The starting design is an 80-residue minibinder with two helices joined by an acidic loop, and its target is CarD, an RNA polymerase-binding transcription factor from Mycobacterium tuberculosis. None of the binders here has been made or tested; all structures and effects on binding are predictions.

Target sequence: MIFKVGDTVVYPHHGAALVEAIETRTIKGEQKEYLVLKVAQGDLTVRVPAENAEYVGVRDVVGQEGLDKVFQVLRAPHTEEPTNWSRRYKANLEKLASGDVNKVAEVVRDLWRRDQERGLSAGEKRMLAKARQILVGELALAESTDDAKAETILDEVLAAAS

Starting design: QLPPIEDEKEAEKLYEEESEDFLLFMADARERYETLAAGEGDEDDADDLYDEKQFREFARFMRLFFMRFLIMLAIMLAEN

Predicted structure:
């Protein structure tokens, strides 16, 4: 995958990022290209070697067709979860690290619904917060809107499907 | 002219954030284990993590999971 200045991408665990620049650095006598990513959440700038971007999970923002699938995931009326806590915890972490917005949506949906029914542990609350931040950022970019509106849409979808 | 690259500070910040998450998640698992070992967990989680072997396996997964990401950050730092 080839990235260009001005592309909006997803950086795992941290959400949407803008490719602000592509810089060439000489490392041990070799010239390598670096993506300069401005992560919207947390006001963070990260430099990733372009050749390693896909390996670390950097991906394009979801298109309209992918967006419809995300909402389908959020609305799913009945889902299977692992029955014990440790398996659910591992599965959710793996989904967040996957770089797949649909897997992130599954984490948001499942933890949100569990919170409504029985509450979440401190770690699960942190996991939900991270998953929501990622998903809201991707929704805002896909809808060309701001985070506040995207968050409202997300909350409305989750509440309506419950 | 492109601005100077300051990769080390950015990567250190990400490393610290992932380390905080790892510690929080491990504390969460330890609390769950101790609750189950004391017989105070709910029915859904009765067999989860109260077994010392299961807790050690979960802890190993967590270390490998977060270490993989931290190793990738370290590689990016070394290449910058």
């Amino acid at each position: 995958m080839i990235f260009k200045v001005g592309d909006t991408v997803v950086y795992p665990h941290h959400g949407a990022a803008l490719v602000e620049a592509i810089e060439t650095r000489t490392i041990k006598g070799e010239q390598k290209e670096y993506l300069v990513l401005k992560v919207a959440q947390g006001d963070l700038t990260v430099r990733v070697p372009a050749e390693n971007a896909e390996y670390v999970g950097v991906r394009d923002v979801v298109g309209q067709e992918g967006l419809d699938k995300v909402f389908q995931v959020l609305r799913a009326p009945h889902t299977e979860e692992p029955t014990n806590w440790s398996r659910r915890y591992k599965a959710n972490l793996e989904k967040l690290a996957s770089g797949d917005v649909n897997k992130v949506a599954e984490v948001v949906r499942d933890l949100w619904r569990r919170d409504q029914e029985r509450g979440l542990s401190a770690g699960e609350k942190r996991m939900l917060a991270k998953a929501r931040q990622i998903l809201v950022g991707e929704l805002a970019l896909a809808e060309s809107t701001d985070d506040a509106k995207a968050e409202t849409i997300l909350d409305e979808v989750l509440a309506a499907a419950s | 002219q492109l601005p100077p690259i300051e990769d080390e500070k950015e990567a250190e910040k990400l490393y610290e954030e992932e380390s905080e998450d790892f510690l929080l998640f491990m504390a969460d698992a330890r609390e769950r284990y101790e609750t189950l070992a004391a017989g105070e967990g709910d029915e859904d989680d009765a067999d989860d993590l109260y077994d010392e072997k299961q807790f050690r396996e979960f802890a190993r997964f967590m270390r490998l999971f977060f270490m993989r990401f931290l190793i990738m950050l370290a590689i990016m730092l070394a290449e910058n």

The binder's first helix runs from CarD's Leu44 past Arg126 and Lys130, which form salt bridges with binder Asp21, and on to Trp85. The loop offers aspartates to CarD's Arg88 and Arg118. The second helix lays phenylalanines along the target helix bearing Trp85, Tyr89 and Leu93, and the chain ends near CarD's Arg25. Each mutant is compared with its parent, the best design up to that point.

## Mutant 1: P3Y/F58L/N80Q

The triple swap P3Y/F58L/N80Q is predicted to bind far worse than the start. In the parent, binder Pro3 has no lasting contact, Phe58 rests against CarD's Trp85, Ser86, Tyr89 and Lys90, and binder Asn80 hydrogen-bonds to target Arg25. Leucine may fill the phenylalanine's site poorly, but the mutant cannot be placed reliably on the target, and no single swap can be blamed. The start remains the parent.

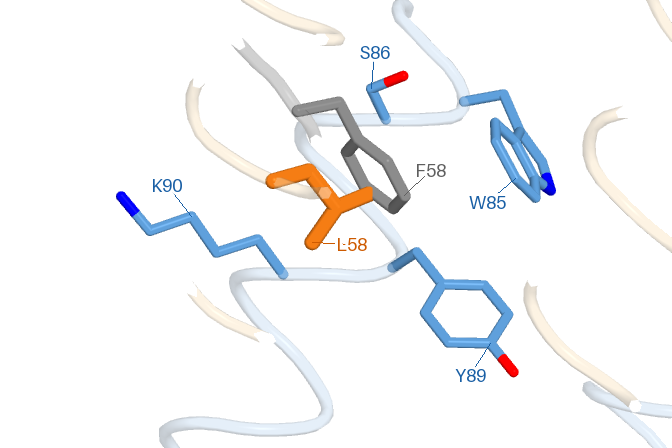
F58L beside CarD's Trp85, Ser86, Tyr89 and Lys90, with the old side chain in gray, the new one in orange and target residues in blue. In every panel, a dashed line is a polar contact in that particular model; a bond that most other predictions lack is treated as absent in the text.

## Mutant 2: N80W

N80W alone also comes out far behind in the prediction and is dropped. A bulky indole replaces the small amide that bonded to CarD's Arg25, and again the binder's placement is uncertain. Both mutants so far remove Asn80, which suggests that the starting pose depends on the size and hydrogen bonding of this last residue.

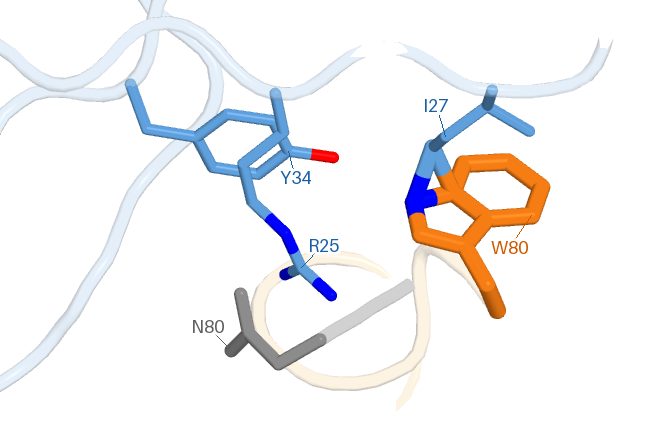
N80W near CarD's Arg25, Ile27 and Tyr34, with the old binder overlaid on the new pose.

## Mutant 3: Y50I/F65R

With Y50I/F65R, predicted affinity is much higher, and this mutant becomes the parent. Binder Tyr50 had no stable partner, whereas Ile50 lies against CarD's Trp85. Binder Phe65 touched target Leu93, Glu94 and Ala97, and Arg65 keeps only Leu93. The pose shifts too: binder Glu10 reaches target His14 and binder Glu20 pairs with target Arg126, while binder Asp7 parts from target Arg47. Extra hydrophobic cover for Trp85 is a plausible source of the gain, though the two swaps cannot be separated.

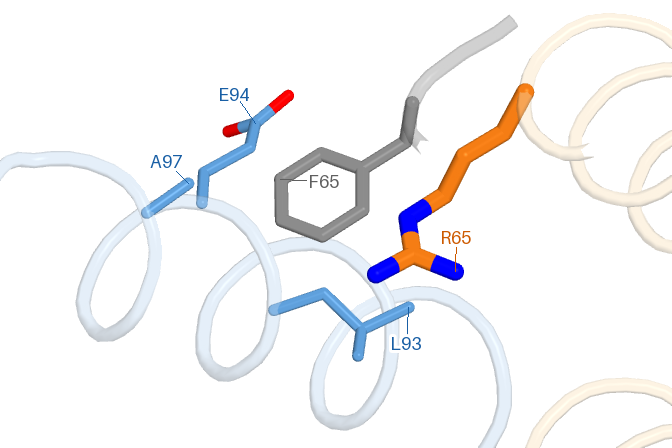
F65R beside CarD's Leu93, Glu94 and Ala97.

## Mutant 4: E10V

E10V is predicted to bind about as well as the parent, which stays. Binder Glu10 hydrogen-bonded to CarD's Tyr11 and His14, while valine leans on target Leu44 instead. The binder's first two residues pick up contacts with CarD's Lys32, Asn52 and Tyr55, perhaps offsetting the lost bonds.

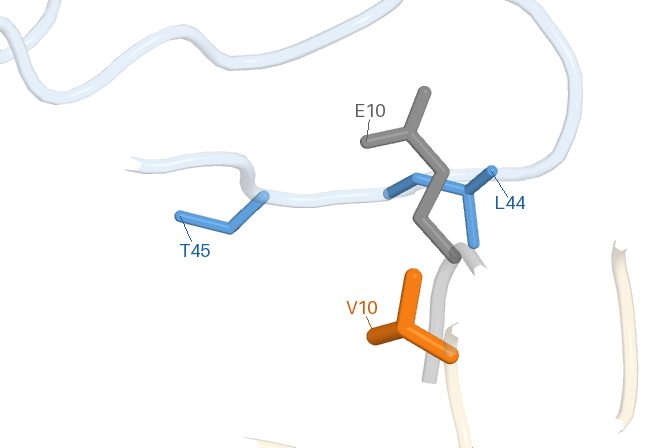
E10V near CarD's Leu44 and Thr45, with the old binder overlaid on the new pose.

## Mutant 5: L2P/E10D/I75L

L2P/E10D/I75L comes out level in the prediction and is not kept. Binder Pro2, like the leucine before it, finds no regular partner. In a shifted pose, binder Asp10 bonds to the backbone of CarD's Thr45 rather than to Tyr11 and His14, and binder Leu75 newly meets target Asn52 and Tyr55. Salt bridges also form with CarD's Arg25 and Arg47, a reminder that new contacts need not raise predicted affinity.

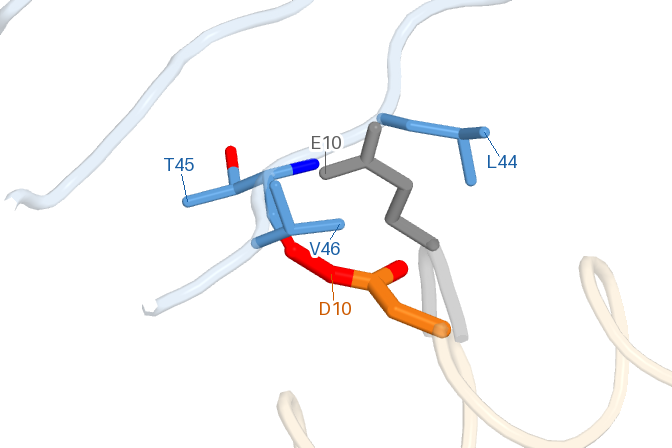
E10D near CarD's Leu44, Thr45 and Val46, with the old binder overlaid on the new pose.

## Mutant 6: E17S/F25G/D48E

E17S/F25G/D48E is expected to be a stronger binder, and all three swaps are carried forward. Binder Ser17 gives up glutamate's hydrogen bond to CarD's His13, keeps a backbone bond to Arg126, and adds bonds to Arg126 and Lys130. Binder Phe25 sat against target Tyr89, Leu93, Gly123 and Met127, whereas glycine only grazes Trp85 and Tyr89. Binder Glu48 retains the aspartate's salt bridges to CarD's Arg88, Arg114 and Arg118, but lies near the similarly charged Glu124.

The serine's bonds may help, or removing the ring may let the helix settle more comfortably. With apparent losses alongside the gains, the contacts explain this result only in part.

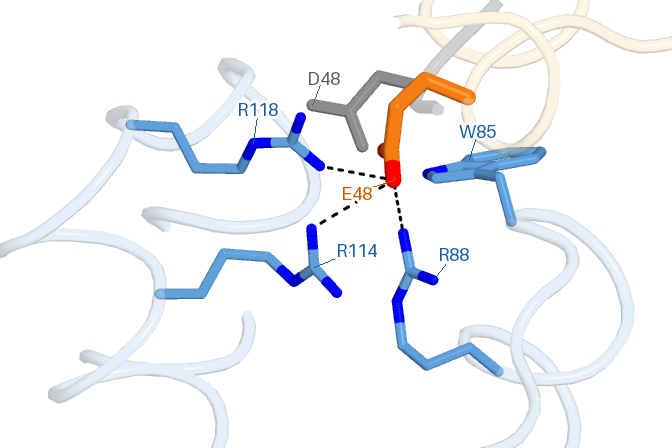
D48E among CarD's Trp85, Arg88, Arg114 and Arg118.

## Mutant 7: E6I

E6I comes out slightly ahead in the prediction and becomes the parent. Binder Glu6 formed a salt bridge with CarD's Arg47, while isoleucine merely brushes Thr45. The small benefit may be indirect, since binder Gln1 now rests on target Tyr55, and binder Leu2 on target Lys32 and Pro49.

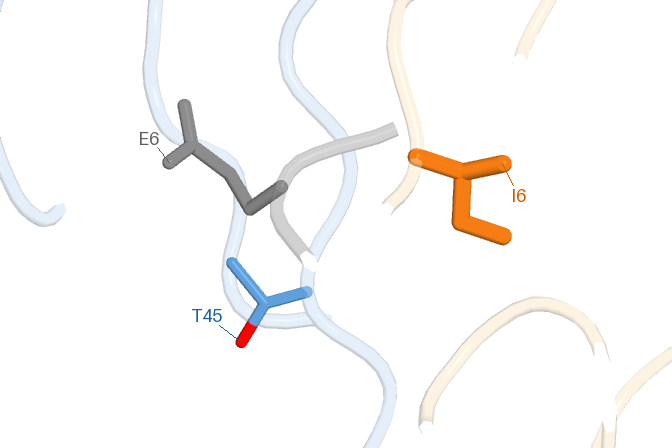
E6I near CarD's Thr45, with the old binder overlaid on the new pose.

## Mutant 8: D28S

Predicted affinity is essentially unchanged by D28S, so Asp28 stays. Serine still touches CarD's Trp85 and bonds to the Gly123 backbone, but loses the bonds to Ser121 and the Glu124 backbone. Elsewhere, binder Glu20 and Arg32 lose their salt bridges, while binder Asp47 gains bridges to target Arg88 and Arg114, which may compensate.

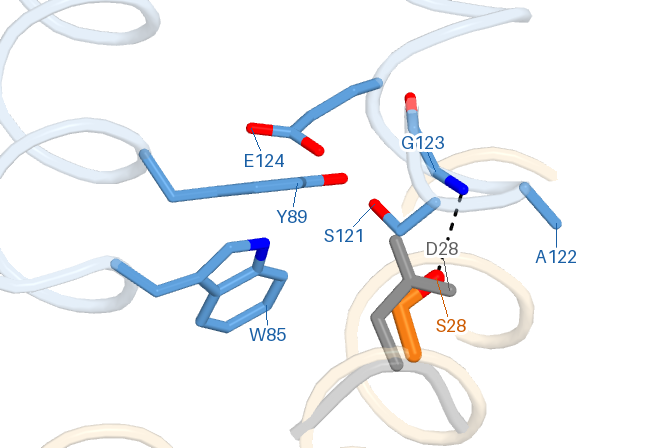
D28S beside CarD's Trp85, Ser121, Gly123 and Glu124.

## Mutant 9: E20L

E20L is predicted neither to stabilize nor to destabilize the complex, and is set aside. Leucine lies against CarD's Arg126 as glutamate did, but cannot form the salt bridge. That bridge seems to add little, as is common when a charge pair has to compete with water.

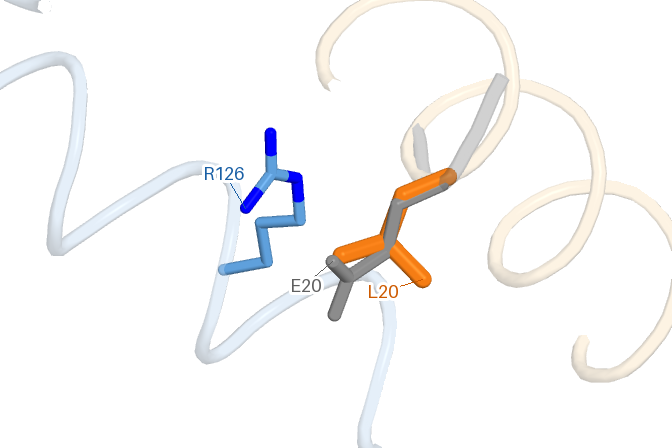
E20L beside CarD's Arg126.

## Mutant 10: I6W/R32T/M62L

I6W/R32T/M62L is predicted to bind worse, and the parent stands. Binder Trp6 gains contacts with CarD's Tyr11 and Val46, but binder Leu2 and Ile5 lose some of theirs. Binder Thr32 stays on target Trp85 without arginine's hydrogen bond to Ser121 or salt bridge to Glu124. Binder Leu62 scarcely reaches target Leu93, where methionine sat closely. Any of the three swaps could be responsible.

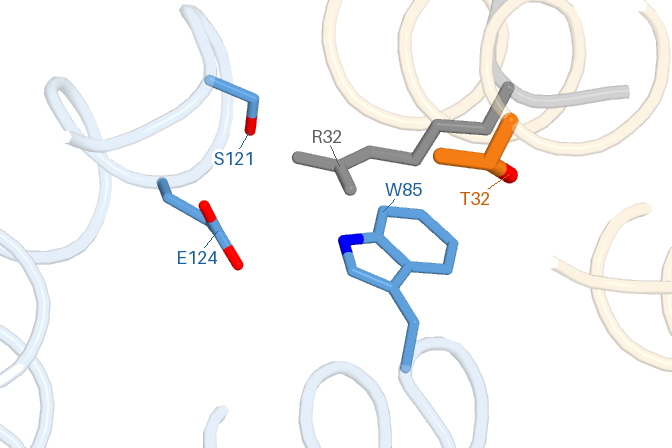
R32T beside CarD's Trp85, Ser121 and Glu124.

## Mutant 11: L2R

L2R ties with the parent in the prediction and is not adopted. Binder Leu2 lay against CarD's Lys32 and Pro49 and bonded through its backbone to Asn52, whereas arginine only skims Ile27, Pro49 and Asn52. Binder Pro4 gains contacts as binder Ile5 loses them, so the tail appears to have several comparable ways to sit.

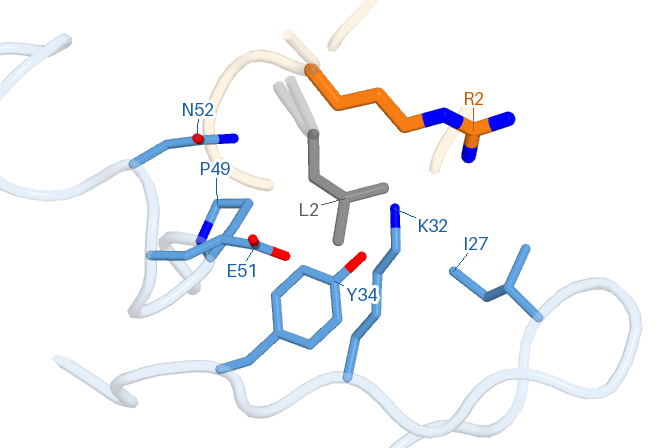
L2R near CarD's Ile27, Lys32, Pro49 and Asn52.

## Mutant 12: E10Q/R32M

E10Q/R32M is expected to bind much like the parent, which is retained. Binder Gln10 keeps glutamate's contacts with CarD's Leu44 and Thr45 and adds a bond to the Asp43 backbone. Binder Met32 loses arginine's polar contacts but still lies on target Trp85. Unless the swaps cancel each other, a long side chain at position 32 may matter more than its charge.

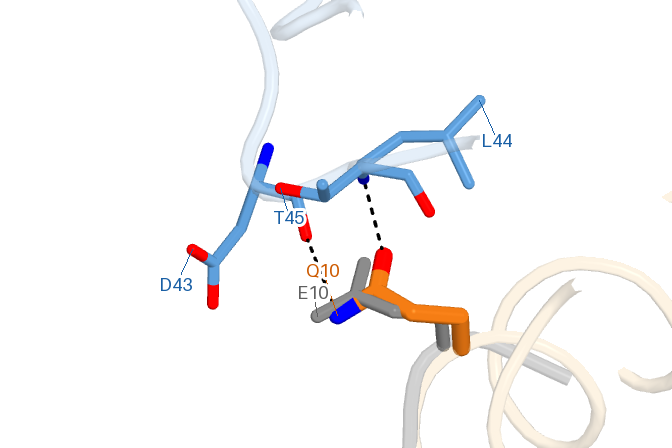
E10Q beside CarD's Asp43, Leu44 and Thr45.

## Mutant 13: E20A

E20A makes little difference to predicted affinity, and Glu20 remains. Alanine gives up both the salt bridge and most of the contact with CarD's Arg126. Together with E20L, this suggests that binder position 20 needs neither charge nor bulk.

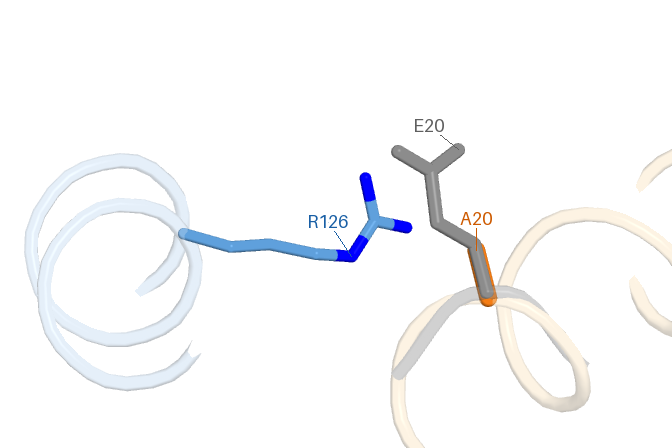
E20A beside CarD's Arg126.

## Mutant 14: E10S

E10S is predicted to stabilize the complex and becomes the parent. Like glutamate, serine touches CarD's Leu44 and bonds to the Thr45 backbone, while binder Leu14 loses its contact with target Leu44. These contacts do not account for the gain. A small, uncharged hydroxyl may make the bond at less cost in desolvation and flexibility, which would fit the level results with valine, aspartate and glutamine, although those came in other sequence backgrounds.

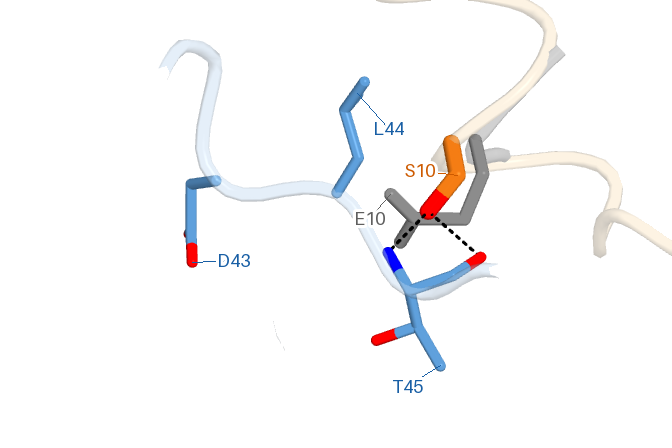
E10S beside CarD's Asp43, Leu44 and Thr45.

## Mutant 15: P3V/R32T

For P3V/R32T, predicted affinity is lower, and the parent is kept. Binder Val3 brushes CarD's Tyr34 and Pro49 just as proline did, though nearby binder Gln1 loses its contacts. Binder Thr32 forfeits the salt bridge to target Glu124 and hardly reaches Trp85. Both mutants containing R32T fall behind while the one with R32M does not, hinting that threonine is too short, but no mutant tests it alone.

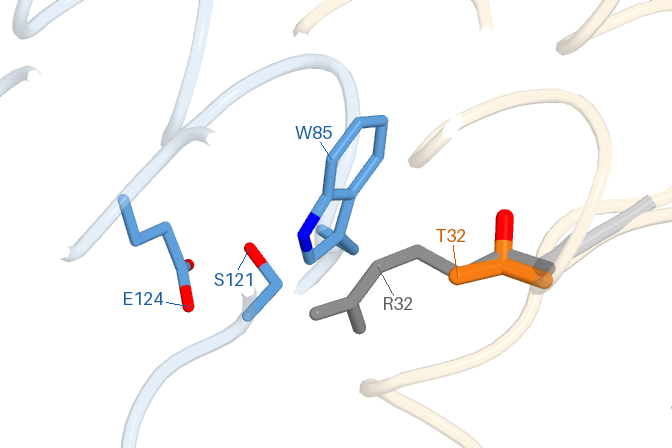
R32T near CarD's Trp85, Ser121 and Glu124.

## The resulting design

The best design overall is mutant 14, which carries E6I/E10S/E17S/F25G/D48E/Y50I/F65R and is predicted to bind far better than the start, in a confidently modelled pose.

Final sequence: QLPPIIDEKSAEKLYESESEDFLLGMADARERYETLAAGEGDEDDADELIDEKQFREFARFMRLRFMRFLIMLAIMLAEN

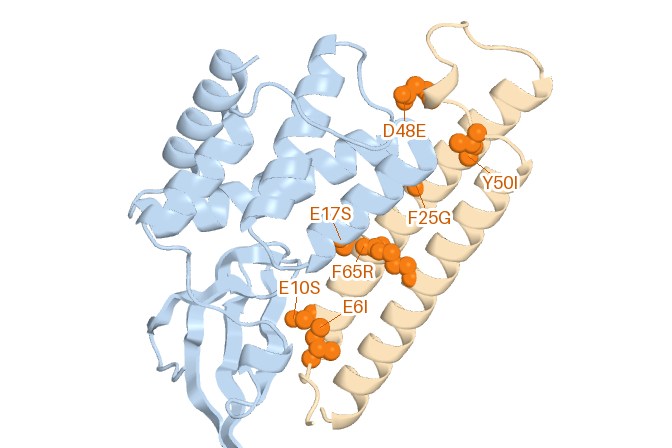
The whole final complex, with CarD in pale blue, the binder in pale orange and side chains that differ from the start as orange spheres.

## What CarD wants from a binder

The predictions favor nonpolar cover along CarD's helix from Trp85 to Leu93. Binder Ala29, Ile50, Phe58 and the long side chain of Arg32 gather around target Trp85, while binder Phe61, Met62 and Arg65 meet target Leu93. Beside this patch, the favored designs answer CarD's positive charges with acidic or hydroxyl groups: binder Asp21 and Ser17 face target Arg126 and Lys130, and binder Asp45 and Glu48 face the target cluster of Arg88, Arg114 and Arg118.

At the CarD strand containing Leu44 and Thr45, the predictions prefer serine at binder position 10 and, slightly, isoleucine over glutamate at position 6. Binder positions 2, 20 and 28 tolerate the swaps tried, and position 25 can do without its aromatic ring.

Tryptophan at binder position 80 is best avoided, at least in the starting pose, since Asn80 is no longer among the final contacts. Shortening binder Arg32 to threonine, or replacing Phe58 or Met62 with leucine, also calls for caution, although these swaps lower predicted affinity in mutants that carry other changes too.